Client: The target is a DUF4251 domain-containing protein from Flavobacterium: MKTVVLSLFLSFSMLMGFAQEKTKKQIKEEQNLAKQKKMEALIEAKNYEFVADWAYPQGGRSINMTSNPNYFRIKKDSVHSEMPFFGRAYSGVAYSSNGGGLDFKGEMRNYILEKNKKDFTIKTEVKGQSDNYSIILIIYFDGGASLSINSNNRASINYRGNVAEIKTK

The starting minibinder is: MGLEPEYNPETGRTIYYLFLLTGQIMKYEFGNDPEIQEDIERFARKVEEYRRRAPSLSPEEIDREDLELQREFYEIHVRAERRRREQ

Here is the predicted structure of the unmutated complex.
Amino acid sequence: MKTVVLSLFLSFSMLMGFAQEKTKKQIKEEQNLAKQKKMEALIEAKNYEFVADWAYPQGGRSINMTSNPNYFRIKKDSVHSEMPFFGRAYSGVAYSSNGGGLDFKGEMRNYILEKNKKDFTIKTEVKGQSDNYSIILIIYFDGGASLSINSNNRASINYRGNVAEIKTK
Amino acid sequence: MGLEPEYNPETGRTIYYLFLLTGQIMKYEFGNDPEIQEDIERFARKVEEYRRRAPSLSPEEIDREDLELQREFYEIHVRAERRRREQ
Repeated sequence: MKTVVLSLFLSFSMLMGFAQEKTKKQIKEEQNLAKQKKMEALIEAKNYEFVADWAYPQGGRSINMTSNPNYFRIKKDSVHSEMPFFGRAYSGVAYSSNGGGLDFKGEMRNYILEKNKKDFTIKTEVKGQSDNYSIILIIYFDGGASLSINSNNRASINYRGNVAEIKTK
Repeated sequence: MGLEPEYNPETGRTIYYLFLLTGQIMKYEFGNDPEIQEDIERFARKVEEYRRRAPSLSPEEIDREDLELQREFYEIHVRAERRRREQ
């Protein structure tokens, strides 16, 4: 009787030992997976914008953009860009609108979403009024992002910034 | 190539167009803030000096200097906007 009760108590104590607290590594993995799932949902909803903090023109120094409004919006199948541009322009594209910015609207074509270990990478094309744009948007799980815009009529440019849901109103 | 003003009667301010040898055109509108006007005048002298040197510059030097002018013009605009908000 006493020997059986002690054996059951020891077995129960060992079972309770398996309910250990999560390790620091396990907590980090859970947080990273939660960030990944949240970002995936944002991207798939197709109602978000990229805002640049830095521009990286070809062959030049980085330019701080945090004091100037800018955005690259993806809403459903549409893109709306209002991004300052710095670099070479090969044909009269820059004169006609906002003094040389990458300011355009268009529908996405050939949209590709790559789900990688450390990021989501979007590759798409957009036909604007005066140019065709090749877009690469790399979005990290914490919301940091890198945007590349290329066309035949301008030097390429890269931006670094963040993505967030488009605010309604 | 150069920095060209255009008075905007609707706002009472001046639009400056920067035409660059690399084909880029930038424009920003400025009010009458004396410190910003001083910045614009200093920048205009830089643009004029660059225009005079440009025939003797390599293609790589032109690309680099044009880009620097674009950055400087943008930064004057940013300073002007910040000062307007702080008034």

Consultant: All structures and binding outcomes here are computed, not measured.

Client: Relative to the starting design, would F19G+T22I be expected to raise or lower binding?

Consultant: Lower it sharply, most likely. In the starting binder, strand residue F19 rests against target Y95, while loop residue T22 lies on target R88 and forms a backbone hydrogen bond with A89. The variant has no reliable placement. Glycine removes the ring and may loosen the strand, but either substitution could be responsible.

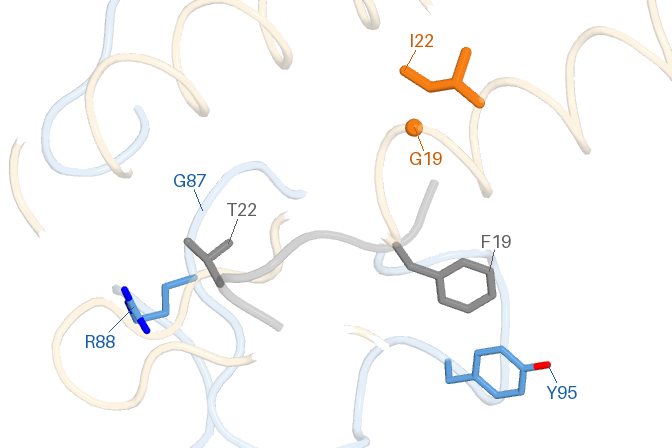
F19G+T22I overlaid on the earlier pose near target G87, R88 and Y95, with old side chains gray, new ones orange and target residues blue. Dashes in these pictures mark polar contacts in a single prediction; only those that persist from model to model count as bonds in the text.

Client: Is Y74F predicted to bind less or more avidly than the starting design?

Consultant: More avidly, so it becomes the current lead. This helix 2 ring keeps target I63, N68 and F86 and adds M65 and P84, although binder H77 loses its hydrogen bond to target N68. In this background, dropping the hydroxyl may help the ring settle into a largely nonpolar patch.

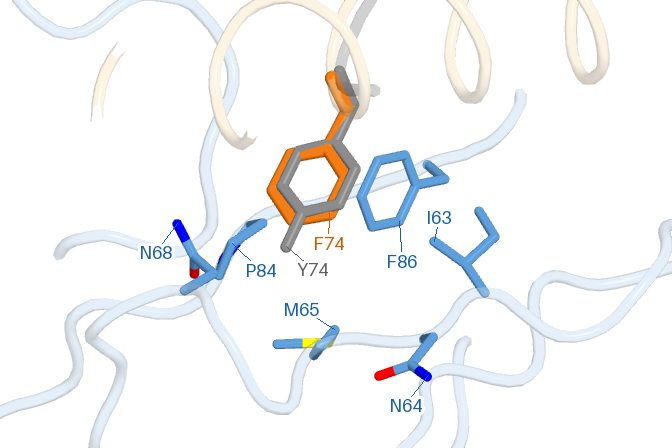
Y74F with target I63, M65, N68, P84 and F86.

Client: Describe the predicted binding consequence of T22I+Q24R+L67R+R71L.

Consultant: Decline, and a steep one. The binder shifts to another pose. Its positions 22 and 24 lose their hold on target R88, A89, F85 and G100, and position 67 leaves P57, G60 and F86 to hydrogen-bond with N150, S151 and N152. Position 71 leaves target I63. No single substitution can be blamed.

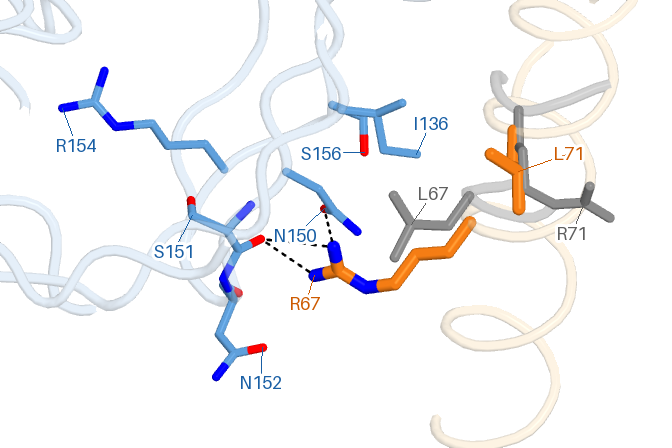
L67R and R71L near target I136, N150, S151 and N152, with the earlier binder overlaid on the variant's pose.

Client: Should Y17W+Q70I+R71D+F74M be avoided?

Consultant: Yes, predicted binding drops heavily, and no dependable pose emerges. Binder Y17 has no stable target contact, but Q70, R71 and F74 cover target F86 and I63 between them. Losing the ring and Q70's hydrogen bond to the target G87 backbone could both contribute.

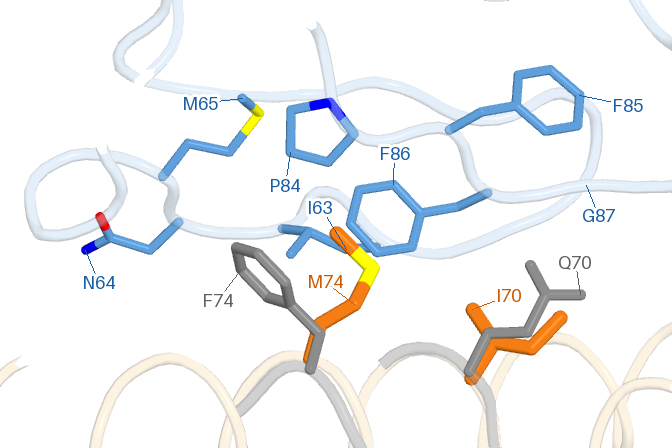
Q70I and F74M overlaid on the earlier pose near target I63, F86 and G87.

Client: Label T22S+I36D+V78F+R82E as a predicted gain, loss or neutral.

Consultant: Loss. Binder S22 keeps the backbone bond to target A89 but no longer lies against R88, and E82 lacks arginine's hydrogen bond to target S67. Position 36 stays off the interface. New contacts, from binder F78 to target S67 and N68 and from binder residues 26–28 to target G99, apparently do not compensate.

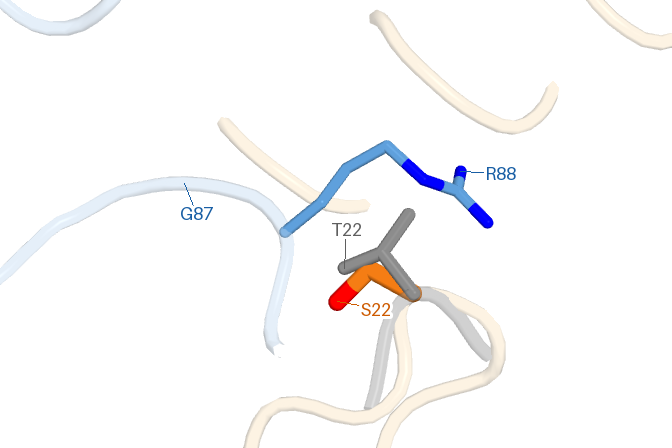
T22S with target G87 and R88.

Client: Does Q70M make this a better binder in the predictions?

Consultant: No, a far worse one. Methionine still touches target F86 but cannot make glutamine's hydrogen bond to the G87 backbone. Binder T22 and Q24 also lose their bonds to target A89 and F85, suggesting that the amide at 70 helps keep the binder's loop aligned.

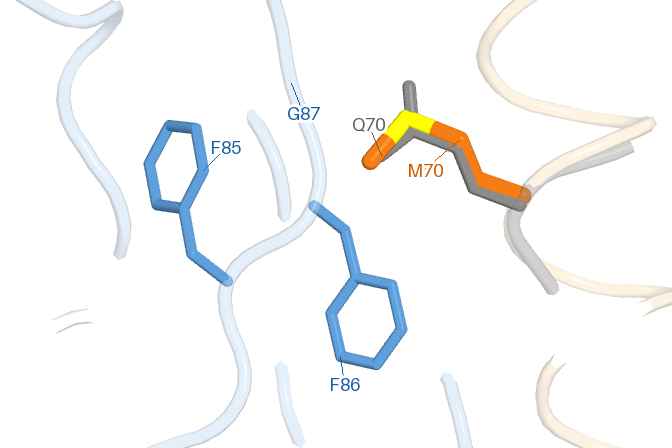
Q70M with target F85, F86 and G87.

Client: Would Q24P be expected to raise or lower binding relative to the current lead?

Consultant: Neither; binding would likely stay about the same, so the lead stands. Binder Q24 hydrogen-bonds to the backbone of target F85 and G100, whereas proline nestles against F85, A89 and G100. That close fit may offset the lost bonds, which include binder R82's to target S67.

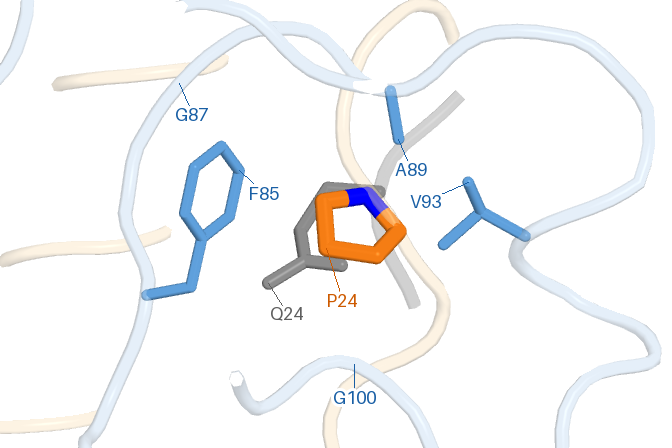
Q24P with target F85, A89 and G100.

Client: Is Y17W+V78T predicted to bind less or more avidly than the current lead?

Consultant: More avidly, and both substitutions carry forward. The contacts do not explain why: binder position 17 has no lasting target contact either way, and 78 goes from grazing target S67 and N68 to grazing only S67.

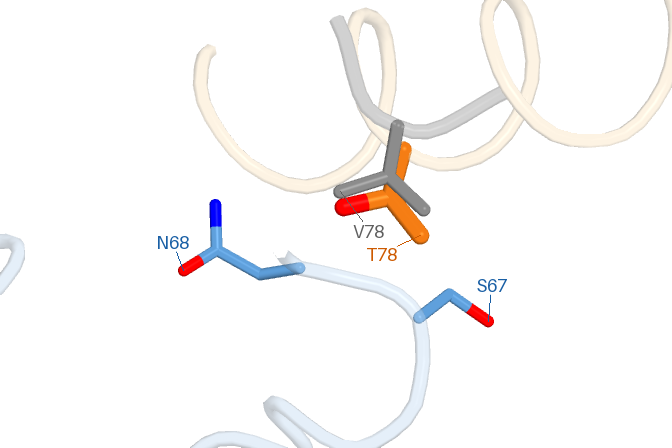
V78T with target S67 and N68.

Client: What is the predicted consequence of Q24P+F74Y?

Consultant: Decline, a large one. Binder P24 now only brushes target G87 and A89, without glutamine's bonds, and Y74 loses target M65. Binder T78 gains a hydrogen bond to target N68, but both substituted positions appear less well seated.

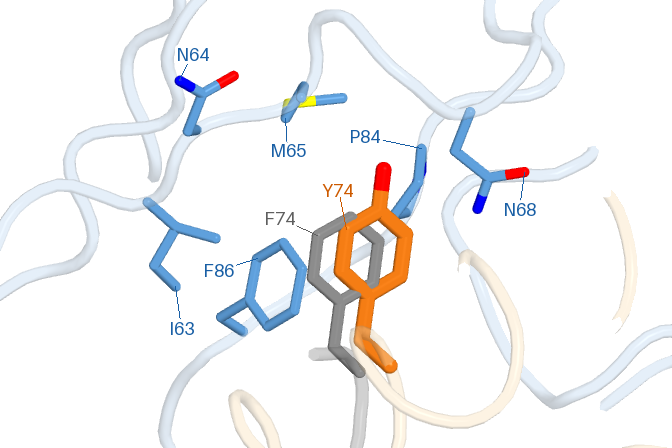
F74Y with target I63, M65, N68, P84 and F86.

Client: Should T22W+T78N be avoided?

Consultant: Yes, expected binding falls steeply, with no credible pose. Tryptophan may be too bulky where binder T22 fits against target R88 and A89. Binder T78 only skims target S67, but its replacement cannot be ruled out as a cause.

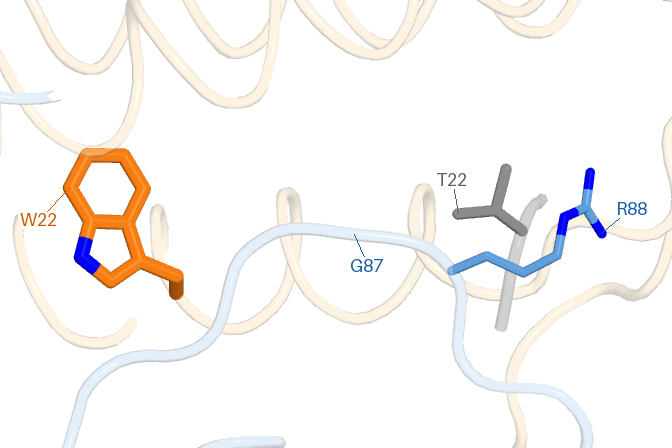
T22W overlaid on the earlier pose near target G87 and R88.

Client: Is P59I a predicted gain, loss or neutral?

Consultant: A large loss, and the binder cannot be placed reliably. Binder P59 makes no persistent target contact, so the interface offers no explanation. Proline may help shape the start of helix 2.

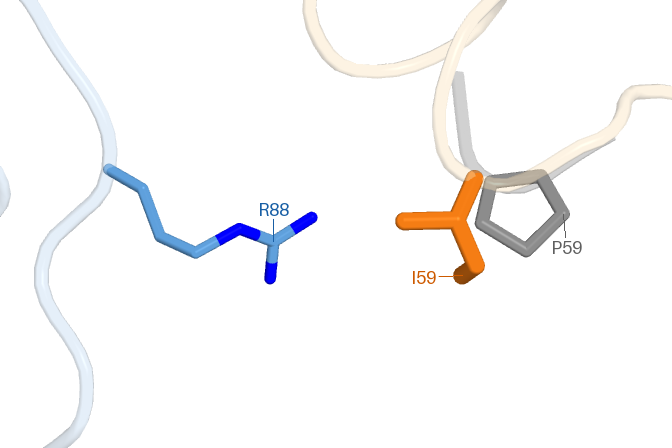
P59I overlaid on the earlier pose near target R88.

Client: Does Q24P+M26H+R71Q+F74Y make a better binder in the predictions?

Consultant: Yes, and it becomes the current lead. Binder R71 sat near target R61, positive beside positive. Q71 instead hydrogen-bonds to that residue's backbone and lies against R61, I63 and F86, while binder E75 gains a salt bridge to R61. Binder Y74 keeps the phenylalanine's contacts and hydrogen-bonds to target N68, as does binder H77. In the binder's loop, P24 fits against target F85, A89 and G100, while nearby H26 only grazes F85 and F86.

Since Q24P+F74Y alone fares badly, the difference lies with M26H, R71Q or both. Relief of charge repulsion is a plausible reason, but no variant isolates it.

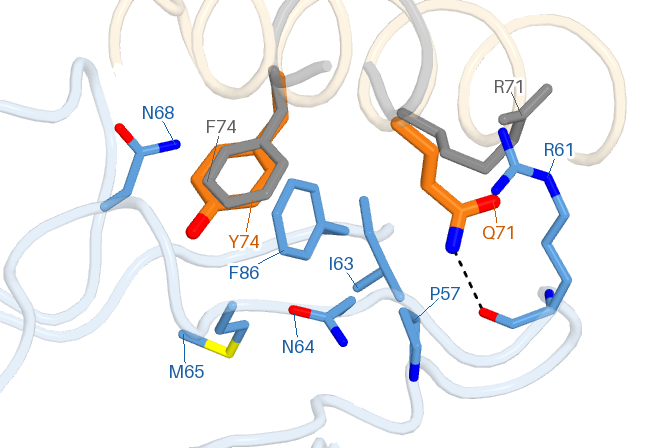
R71Q and F74Y with target R61, I63, M65, N68 and F86.

Client: Would P24M+E68L be expected to raise or lower binding?

Consultant: Lower it greatly, most likely. The binder docks differently, with position 24 leaving target F85, A89 and G100 and merely brushing S67. Leucine also cannot make binder E68's salt bridge to target R61. Either loss could unsettle the pose.

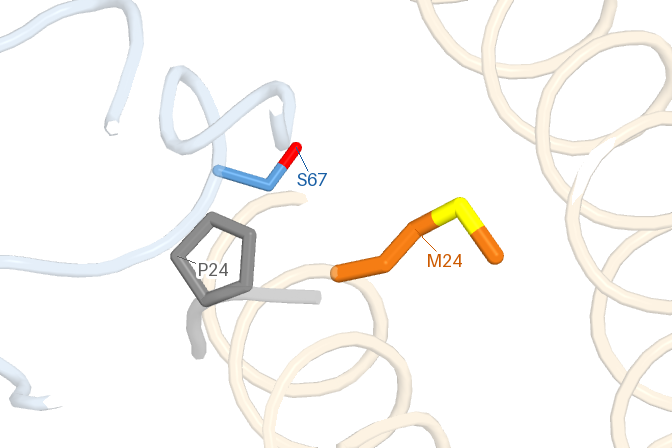
P24M near target S67, with the earlier binder overlaid on the variant's pose.

Client: Is P24S+Q71T+Y74L+E81I predicted to bind less or more avidly than the current lead?

Consultant: Far less avidly, with no trustworthy pose. Binder E81 is peripheral, but P24, Q71 and Y74 all fit closely against the target. Their smaller replacements probably leave gaps around target F85, R61 and I63, though their separate effects are unknown.

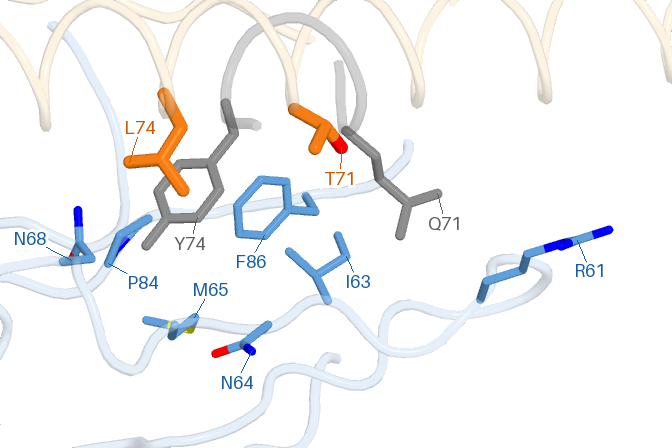
Q71T and Y74L with target R61, I63, M65, N68 and F86.

Client: Give the predicted consequence of L67K.

Consultant: Decline, and a severe one, leaving no convincing placement. Binder L67 lies against target G59, G60 and F86. Exposed backbone and an aromatic ring offer a positive charge little compensation for shedding water, which also fits the earlier variant containing L67R.

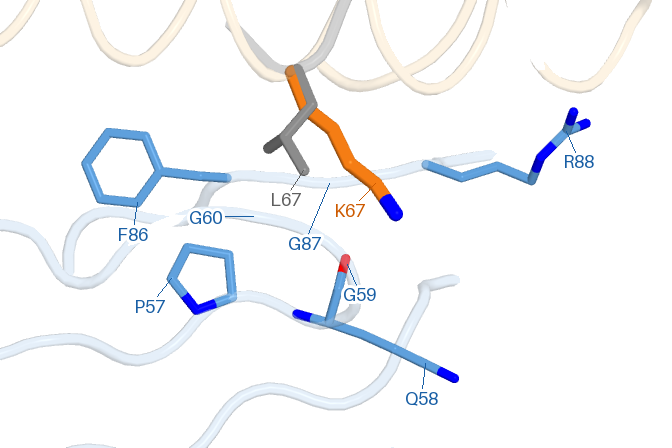
L67K overlaid on the earlier pose near target G59, G60 and F86.

Client: Should E68W be avoided?

Consultant: Yes, predicted binding drops. Binder E68's salt bridge to target R61 disappears, and tryptophan finds no stable contact in its place. Binder L67 regains target P57, but the charge pair seems to matter more.

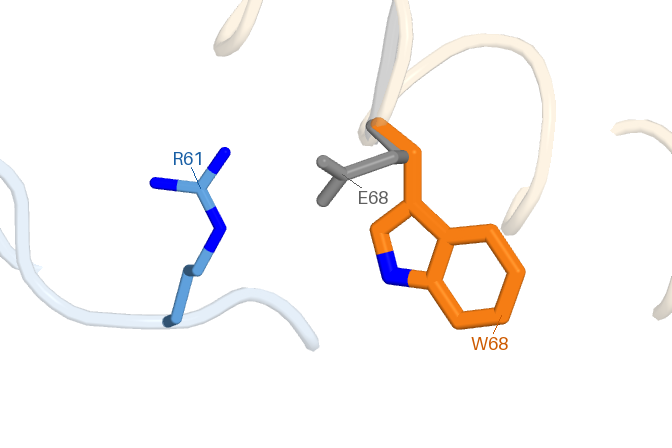
E68W with target R61.

Client: Label Y74T as a predicted gain, loss or neutral.

Consultant: Loss, by a wide margin. Of tyrosine's partners, target I63, M65, N68, P84 and F86, threonine keeps only F86. Binder H77 and T78 also lose their hydrogen bonds to target N68. A short side chain apparently cannot span this patch, even with a hydroxyl.

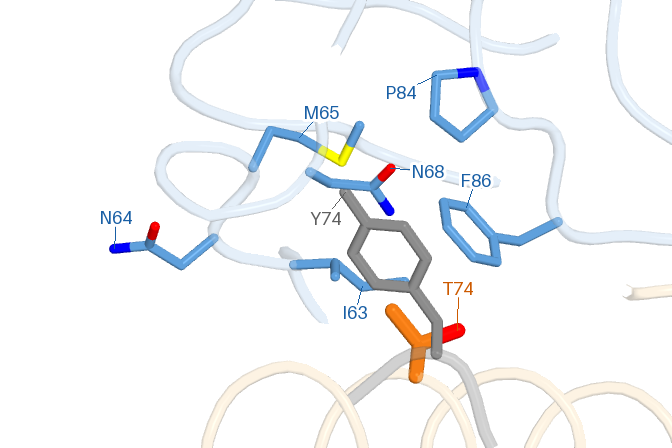
Y74T with target I63, M65, N68, P84 and F86.

Client: Does T22V+G23L+P24E+R85M make a better binder in the predictions?

Consultant: No, a much worse one, in a different pose. Binder position 22 moves from target R88 and A89 to S97, positions 23 and 24 lose contact, and M85 lacks arginine's hydrogen bond to the target S67 backbone. Rebuilding the tightly fitted loop is a likely cause, though unproven.

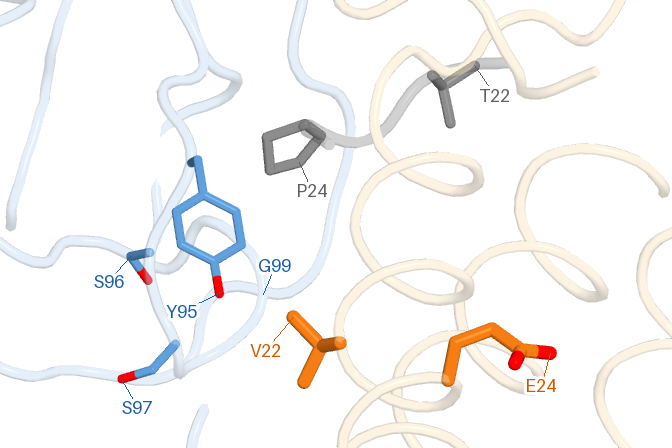
T22V and P24E near target Y95, S97 and G99, with the earlier binder overlaid on the variant's pose.

Client: Which design is best overall?

Consultant: The lead reached with Q24P+M26H+R71Q+F74Y. It has a confidently modelled interface and far better predicted binding than the start. Position 74 is back to tyrosine, so the net substitutions are Y17W+Q24P+M26H+R71Q+V78T.

Its sequence is: MGLEPEYNPETGRTIYWLFLLTGPIHKYEFGNDPEIQEDIERFARKVEEYRRRAPSLSPEEIDREDLELQQEFYEIHTRAERRRREQ

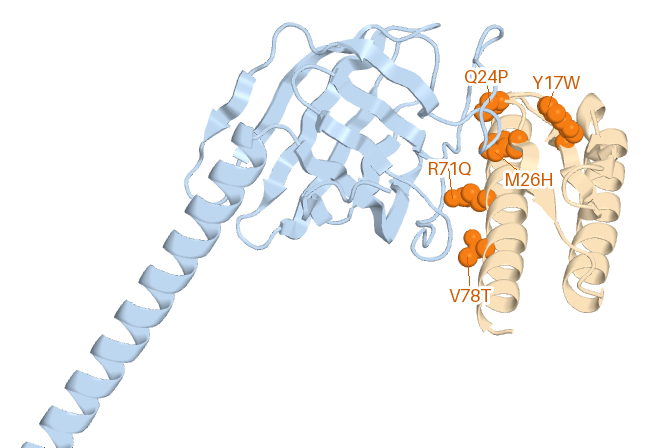
The final complex, with the target pale blue, the binder pale orange and side chains that differ from the start as orange spheres.

Client: What does this target want from a binder?

Consultant: The predictions favor a helix and a compact loop fitted against the target's loops, around F86. On the binder's helix, they favor nonpolar leucine at 67, an aromatic ring at 74 (phenylalanine or tyrosine, depending on its neighbors), and glutamines at 70 and 71 to bond with the target backbone. Acidic binder residues meet the target's arginines: D63 pairs with R88, and E68 and E75 with R61. Binder H77, T78, R82 and R85 add hydrogen bonds at target S67 and N68.

In the binder's loop, the predictions favor T22 against target R88 and A89, glutamine or, in a suitable background, proline at 24, and I25 against target Y95. They disfavor positive charge at binder position 67, a small side chain at 74, and giving up the amide at 70, the acid at 68 or the proline at 59, even though that proline makes no steady contact with the target.